The target is phosphoribosyl-AMP cyclohydrolase: MTHPVITAARFNEAGLIPAIAQQHDTGEVLMMAWMNAESIAESLSTGQVCYFSRSRGKLWRKGESSGHVQRLVEMRLDCDGDTLLLLVEQTGPACHTGAHNCFFRRVTKDGLEEIA

The starting binder is a nanobody, numbered sequentially along its chain: EVQLVESGGGLVQAGGSLRLSCAASGFTSDDTIMYWYRQAPGKEREWVAAINTGGITLYADSVKGRFTISRDNSKNTVYLQMNSLKPEDTAVYYCNVYERRDGRIIGDYWGQGTQVTVSS

Predicted starting complex, target first:
């Protein structure tokens, strides 16, 4: 049975919707990635966030290799239906570089500066 | 009050097996996701396996094919059958339960852990 969120979502031409992961208790924005209908359904069923990797063309179960999963606390669809917000409990770093979140490069007047 | 009690840990030779159990009680919802985590000395706690009420399972890559998570809903108990154990499986293993209602987390409960030591 298809969850109503999948019917309400406005997927792009590739069948994808952007999803923002936010740490549920601190409000820290952790990362953004893409989901399709299958990854949404798996995330809701299992309580562990599953994305869709555009570069690999397949489901990406966050933390499956590293052990640093995102446990889904709540999923929200935005007012236009074209973006998901994932309130998660992130254990360990969210970013493949080891950073706690993927937004660690500050845009300055003259370039990019890493946030410590 | 929700309570989780792990058992079944111990010392085992590499290649051996252990079966962990976690008896849970006190939930107000029948929608739970049961997890095993582990923490090796000097390392962060890491996810091992998950199982939802309907029996759908997920495994970390490091344990696929060797570990099996299962649950008995009538006893509110989750199990981890660990086969072909390796020294790198040495850790404190924690039972964890996400209690949900209407798709939202209403509780997140942790056991005290059980030690698993795999000698080479």
């Amino acid at each position: 049975m298809t969850h109503p969120v999948i019917t309400a979502a406005r997927f792009n031409e590739a069948g994808l919707i952007p999803a923002i992961a936010q740490q549920h208790d601190t409000g820290e924005v952790l990362m953004m990635a893409w989901m399709n209908a299958e990854s949404i359904a798996e995330s809701l069923s299992t309580g562990q966030v599953c994305y869709f990797s555009r570069s690999r063309g397949k489901l990406w179960r966050k933390g499956e290799s590293s052990g640093h999963v995102q446990r889904l606390v709540e999923m929200r669809l935005d007012c236009d239906g074209d973006t998901l917000l994932l309130l998660v409990e992130q254990t360990g770093p969210a970013c493949h570089t080891g950073a706690h979140n993927c937004f660690f490069r500050r845009v300055t007047k003259d370039g990019l500066e890493e946030i410590a | 009050e929700v309570q989780l009690v792990e058992s079944g840990g111990g010392l085992v030779q590499a290649g051996g097996s252990l079966r962990l159990s976690c008896a849970a009680s006190g939930f107000t919802s029948d929608d739970t996701i049961m997890y095993w985590y582990r923490q090796a000395p000097g390392k962060e706690r890491e996810w091992v396996a998950a199982i939802n009420t309907g029996g759908i399972t997920l495994y970390a890559d490091s344990v696929k094919g060797r570990f099996t998570i299962s649950r008995d809903n009538s006893k509110n108990t989750v199990y981890l059958q660990m086969n072909s154990l390796k020294p790198e499986d040495t850790a404190v293993y924690y039972c964890n339960v996400y209690e949900r209602r209407d798709g939202r987390i209403i509780g997140d409960y942790w056991g005290q852990g059980t030690q698993v030591t795999v000698s080479s």

Every structure and every effect on binding described here comes from computation, not from experiment.

The first trial makes Y35W+L58F in the starting design. The binder's Tyr35, in CDR1, rests against target Gln48 and Arg71, and its Leu58, in CDR2, against target Thr46 and Gln48. The variant ranks far lower and has no reliable modelled pose. The larger side chains may crowd the surface around Gln48, though neither can be blamed alone.

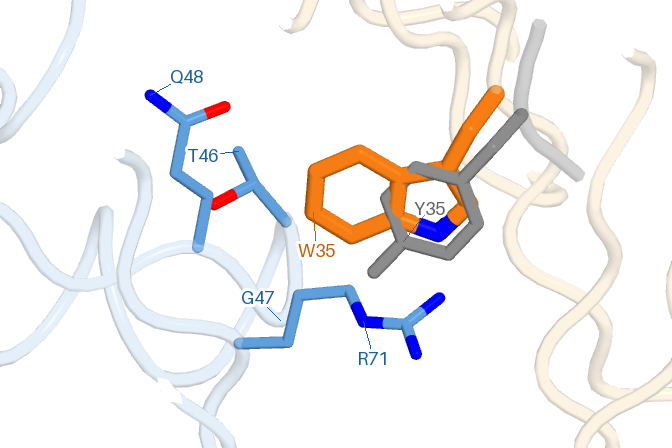
Y35W beside target Thr46, Gln48 and Arg71, with the old side chain gray, the new one orange and the target's residues blue. Each close-up shows one of several predicted models, with close polar atoms joined by dashes; the description keeps to bonds found in a majority of the models.

D108E lengthens a CDR3 aspartate that forms a salt bridge with target Arg71 and lies near the like-charged target Glu89. This is expected to hurt greatly, and the binder's placement becomes uncertain. Since the charge is unchanged, the carboxylate's exact position probably matters.

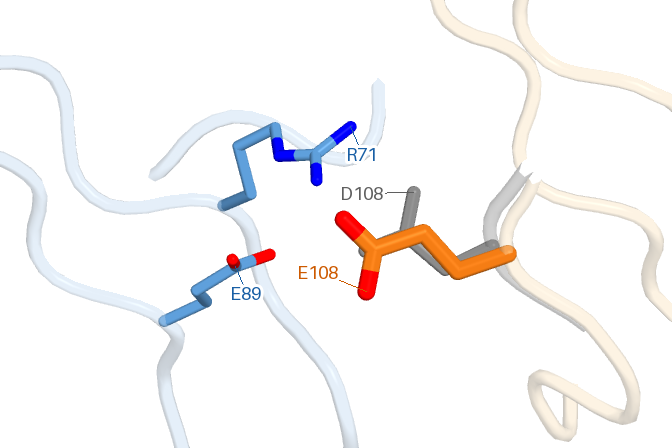
D108E laid onto the earlier pose, with target Arg71 and Glu89.

In CDR1, I33S replaces an isoleucine that lies against target Thr46. The variant is predicted to bind far more weakly, with no dependable pose. Serine is small and polar, and probably cannot supply the same nonpolar contact with the threonine.

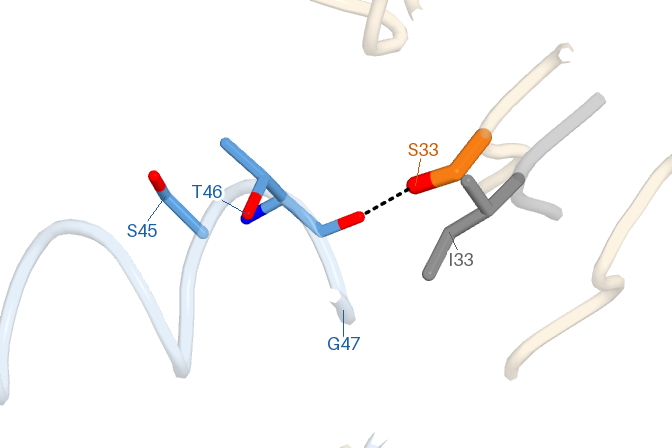
I33S with target Ser45, Thr46 and Gly47.

I33Q puts a longer side chain at the same contact with target Thr46. It ranks far lower, and the binder cannot be placed with confidence. Taken with serine, glutamine suggests that this position needs isoleucine's branched, nonpolar character and not merely its bulk.

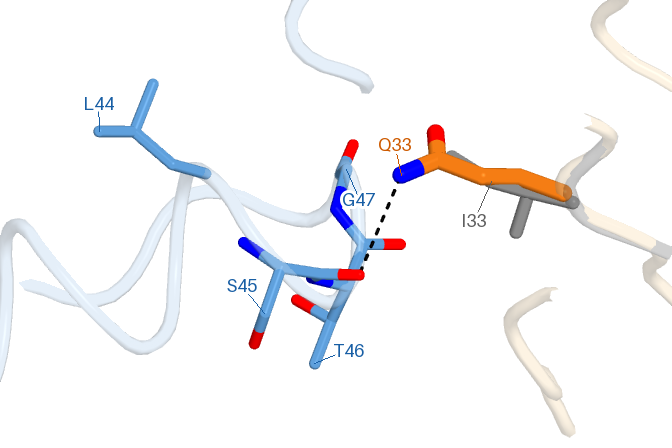
I33Q with target Leu44, Ser45, Thr46 and Gly47.

D108A removes the binder carboxylate that pairs with target Arg71 and sits close to target Glu89. The alanine variant is expected to be a much weaker binder, and no clear binding arrangement emerges. Any relief of repulsion from Glu89 seems to count for less than the loss of the aspartate.

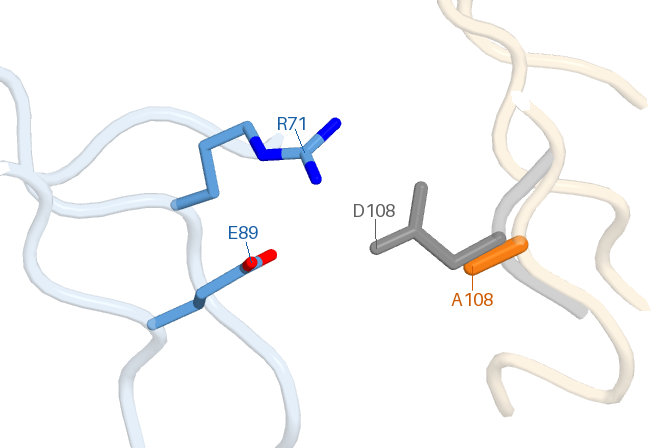
D108A laid onto the earlier pose, with target Arg71 and Glu89.

Y98L changes a CDR3 tyrosine that leans on target Arg71 and hydrogen bonds to target Glu89. The result is expected to be a weaker binder. Leucine still meets Arg71, but the bond to Glu89 is gone, and binder Tyr35 and Tyr37 lose their contacts with the arginine. A side chain with tyrosine's reach may be needed to span both Arg71 and Glu89.

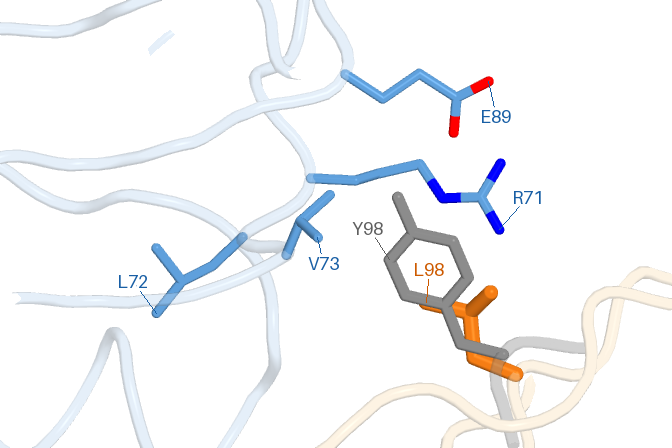
Y98L with target Arg71, Leu72, Val73 and Glu89.

D108K reverses the charge of the binder aspartate that lies by target Arg71 and Glu89. Predicted binding is far weaker, and the modelled complex is unreliable. A lysine could in principle pair with Glu89, but it also brings a positive charge near Arg71, and it appears unable to do the work of the short carboxylate.

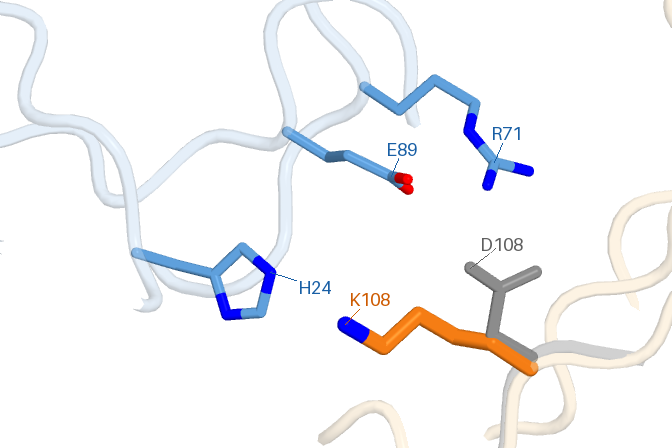
D108K laid onto the earlier pose, with target His24, Arg71 and Glu89.

Y35D+R104K exchanges the CDR1 tyrosine lying against target Gln48 and Arg71, together with a CDR3 arginine that only grazes target Val73 and Glu74. The pair ranks far lower and yields no trustworthy pose. Loss of the aromatic ring is the likelier cause, given how little binder Arg104 touches, but the trial does not separate the two substitutions.

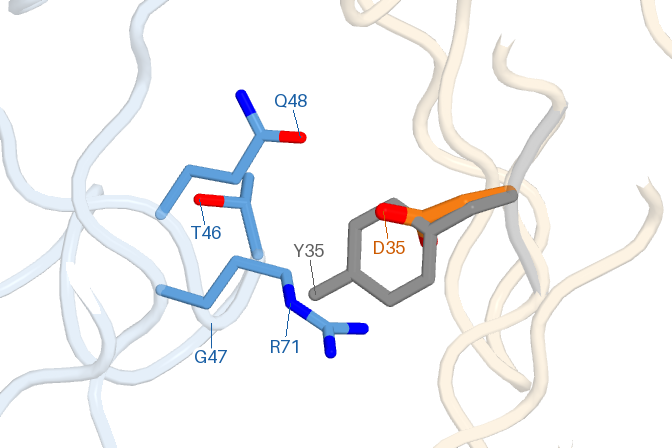
Y35D laid onto the earlier pose, with target Thr46, Gln48 and Arg71.

I105V trims one carbon from a CDR3 isoleucine in contact with target Val73. This is expected to help, and the variant becomes the running best. Valine keeps the contact, and its backbone now hydrogen bonds to that of Val73. The shorter side chain may let the loop settle close enough to this target strand for the main chains to pair.

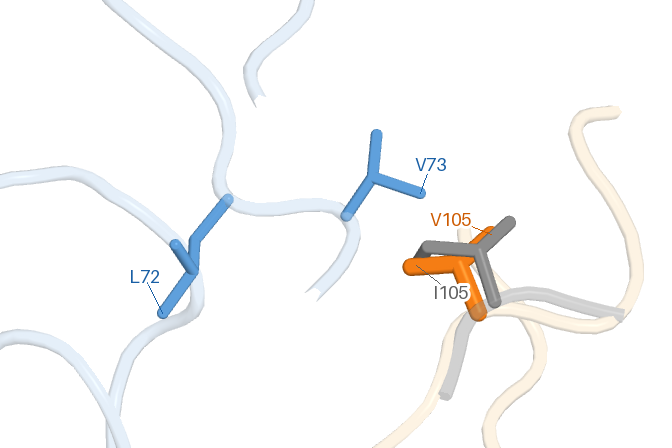
I105V with target Leu72 and Val73.

On that background, Y59M+Y98W replaces two binder tyrosines. Tyr59, in CDR2, only brushes target Glu64, whereas Tyr98 rests on target Arg71 and bonds to target Glu89. The variant is predicted to bind more tightly, and both substitutions are carried forward. Tryptophan gives up the hydrogen bond but lies across target Arg71, Leu72 and Glu89, while methionine remains marginal. Elsewhere, binder Tyr35 loses its contact with target Gln48, binder Trp47 its backbone bond to target Gly67, and binder Val105 its packing against target Val73. The broad indole ring plausibly outweighs these losses, although a contribution from Met59 cannot be excluded.

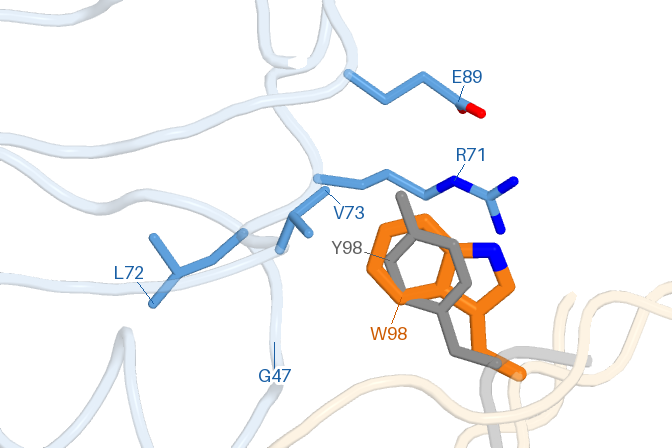
Y98W with target Arg71, Leu72, Val73 and Glu89.

R100K+G103R alters two CDR3 residues. Binder Arg100 hydrogen bonds to the backbone of target Leu44 and Ser45, and binder Gly103 scarcely reaches target Val73. Against the running best, the variant ranks far lower. Lysine makes only a glancing contact with Leu44, while the new arginine bonds to the Leu44 backbone and rests on target His3. Binder Tyr35 regains target Gln48, but binder Ile33 parts from target Thr46. A guanidinium group can donate hydrogen bonds to several carbonyls at the end of a helix, and one supplied from position 103 may not make up for its loss at 100. Neither substitution is tested alone.

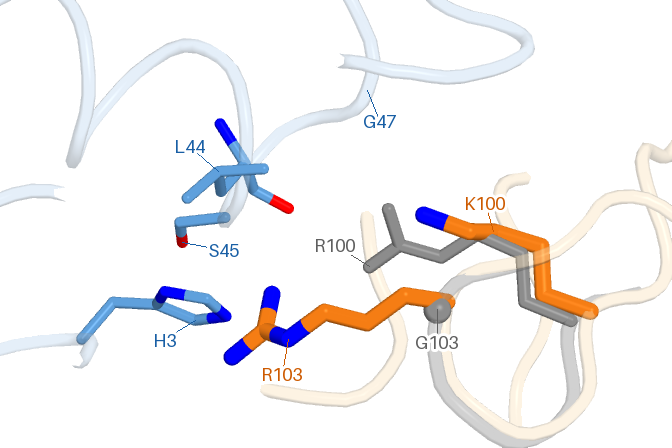
R100K+G103R with target His3, Leu44 and Ser45.

L58G+W98F removes the CDR2 side chain that covers target Thr46 and Gln48, and shrinks the CDR3 ring that spans target Arg71, Leu72 and Glu89. Together they are expected to hurt badly. Glycine makes no lasting contact, phenylalanine keeps only Arg71, and binder Arg100 loses its bond to target Ser45. New contacts appear, from binder Tyr35 to target Gly47 and Gln48 and from binder Glu46 to target Gly67. Both substitutions probably leave less surface buried, and their shares of the loss are unknown.

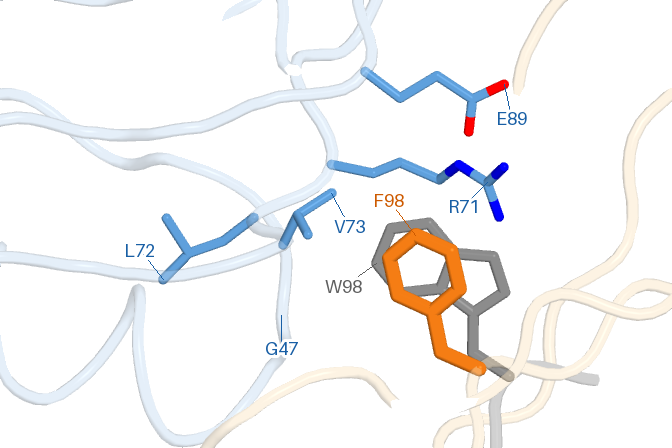
W98F with target Arg71, Leu72, Val73 and Glu89.

R100G+D108L takes two charged side chains out of CDR3: the arginine bonded to the backbone of target Leu44 and Ser45, and the aspartate paired with target Arg71. The variant is expected to be a far weaker binder, and its position on the target is unresolved. Either loss could be responsible, and the earlier trials at 108 suggest that replacing the aspartate may be enough.

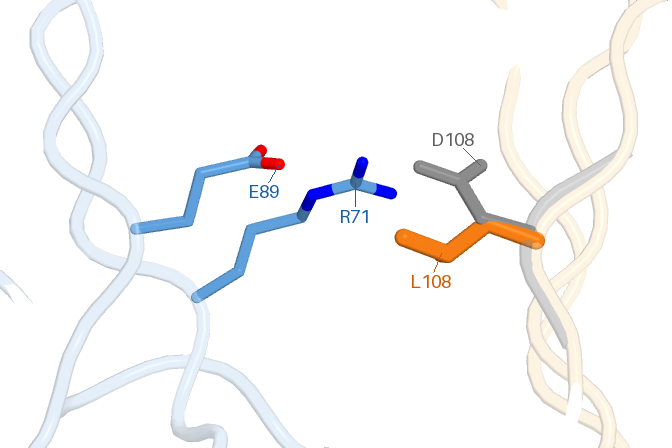
D108L laid onto the earlier pose, with target Arg71 and Glu89.

N96Q adds a methylene to a CDR3 asparagine that hydrogen bonds to target Arg71. The design is predicted to bind much more weakly. Glutamine still bonds to the arginine, but binder Asp108 loses its salt bridge to it. The longer amide may disturb the close arrangement of side chains around Arg71, with the lost bridge a sign of this rather than the whole cause.

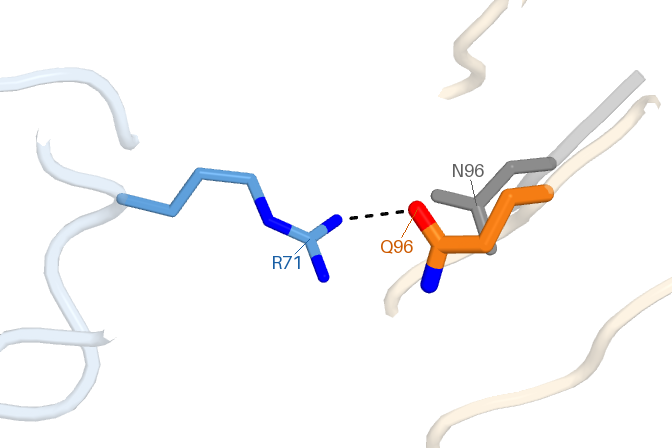
N96Q with target Arg71.

G103L places a nonpolar side chain on the CDR3 glycine that hardly meets target Val73. This variant ranks higher and becomes the running best. The leucine settles against target Leu44, binder Tyr37 gains packing against target Arg71, and binder Val105 again has both its backbone bond and its packing with target Val73. The salt bridge from binder Asp108 to Arg71 is lost, so that contact does not appear indispensable. The contact between the two leucines probably buries nonpolar surface and steadies the loop along the target strand.

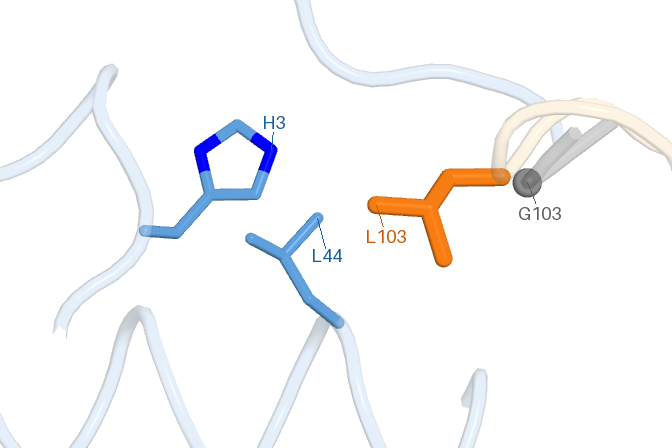
G103L with target His3 and Leu44.

D108N converts binder Asp108 to a neutral amide of similar size. In the running best this aspartate has no salt bridge and still lies near the negative charge of target Glu89. The substitution is expected to hurt severely. Asparagine only skims target Arg71 and Glu89, and binder Arg100 loses its bond to the backbone of target Ser45. These contacts do not readily explain so large a loss. The aspartate may shape CDR3 or attract Arg71 at longer range.

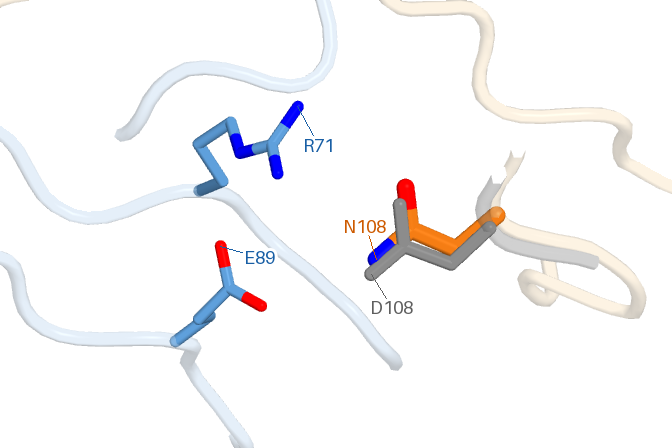
D108N with target Arg71 and Glu89.

I56K+N96W changes a CDR2 isoleucine at the fringe of target Ser45 and Thr46, along with the CDR3 asparagine bonded to target Arg71. The combination ranks far lower. Lysine lies against target Glu42 and Thr46, and tryptophan meets Arg71 without a hydrogen bond. Binder Tyr35 picks up target Gln48, but it and binder Tyr37 stop packing against Arg71, and binder Trp98 loses target Glu89. Crowding at position 96 would agree with the glutamine result, though the lysine may also contribute.

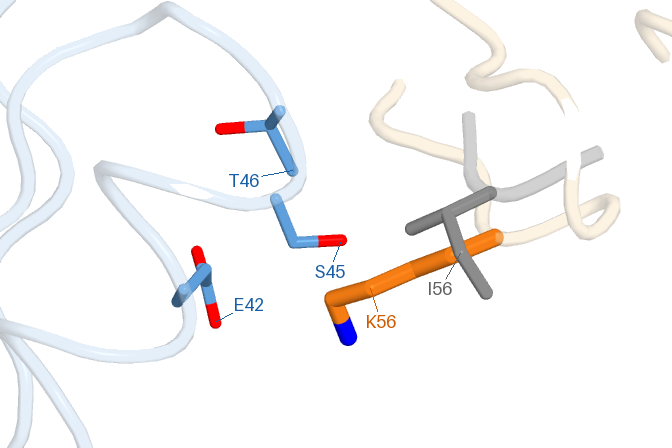
I56K with target Glu42, Ser45 and Thr46.

Y35F removes the hydroxyl from the CDR1 tyrosine that rests on target Arg71. Predicted binding is essentially unchanged, and the running best keeps its tyrosine. Phenylalanine touches both Arg71 and target Gln48, which suggests that the six-membered ring matters here and the hydroxyl adds little.

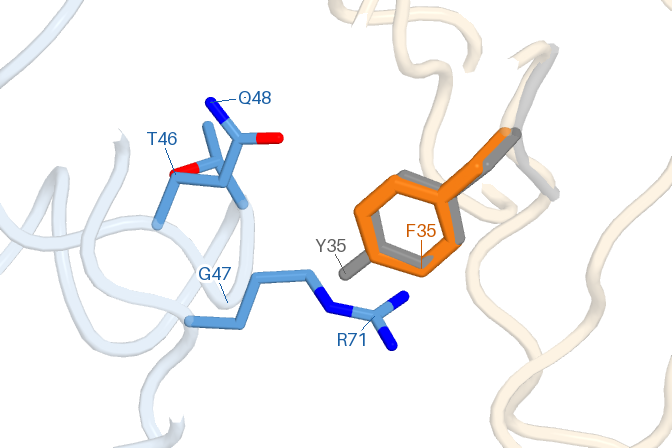
Y35F with target Thr46, Gln48 and Arg71.

The best design overall carries Y59M+Y98W+G103L+I105V, ranks far higher than the start and has a confidently modelled interface: EVQLVESGGGLVQAGGSLRLSCAASGFTSDDTIMYWYRQAPGKEREWVAAINTGGITLMADSVKGRFTISRDNSKNTVYLQMNSLKPEDTAVYYCNVWERRDLRVIGDYWGQGTQVTVSS

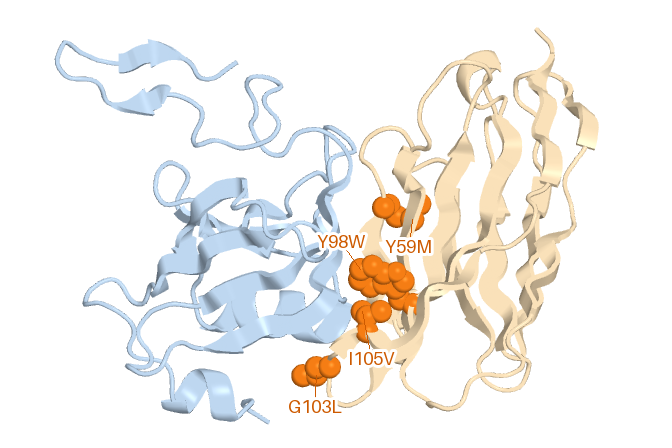
The final complex, with the target pale blue, the binder pale orange and the side chains of Y59M+Y98W+G103L+I105V as orange spheres.

The predictions favor a binder that surrounds target Arg71 with aromatic rings and short polar side chains. On the binder, this means tyrosine or phenylalanine at 35, hydrogen bonds from Tyr37 and Asn96, and a large aromatic at 98, where tryptophan, introduced alongside Met59, reaches target Leu72, Val73 and Glu89 as well. Aspartate is preferred at 108 over every replacement tried, even without its salt bridge. Elsewhere in CDR3, the predictions favor leucine at 103 against target Leu44 and a compact valine at 105, whose backbone pairs with target Val73.

Around the target helix bearing Leu44, Ser45 and Thr46, the favored designs keep nonpolar contacts from binder Ile33 and Leu58 and hydrogen bonds from binder Asn52 and Arg100, although only Ile33 is tested on its own. The binder's framework adds Trp47 against target Gln48 and Val69, and Asp61 and Lys64 at target Glu64, none of which is varied. The predictions argue against polar residues at 33, side chains larger than asparagine at 96, smaller ones at 98 and changes at 108. On the weaker evidence of paired substitutions, they also discourage tryptophan or aspartate at 35 and the replacement of Leu58 or Arg100.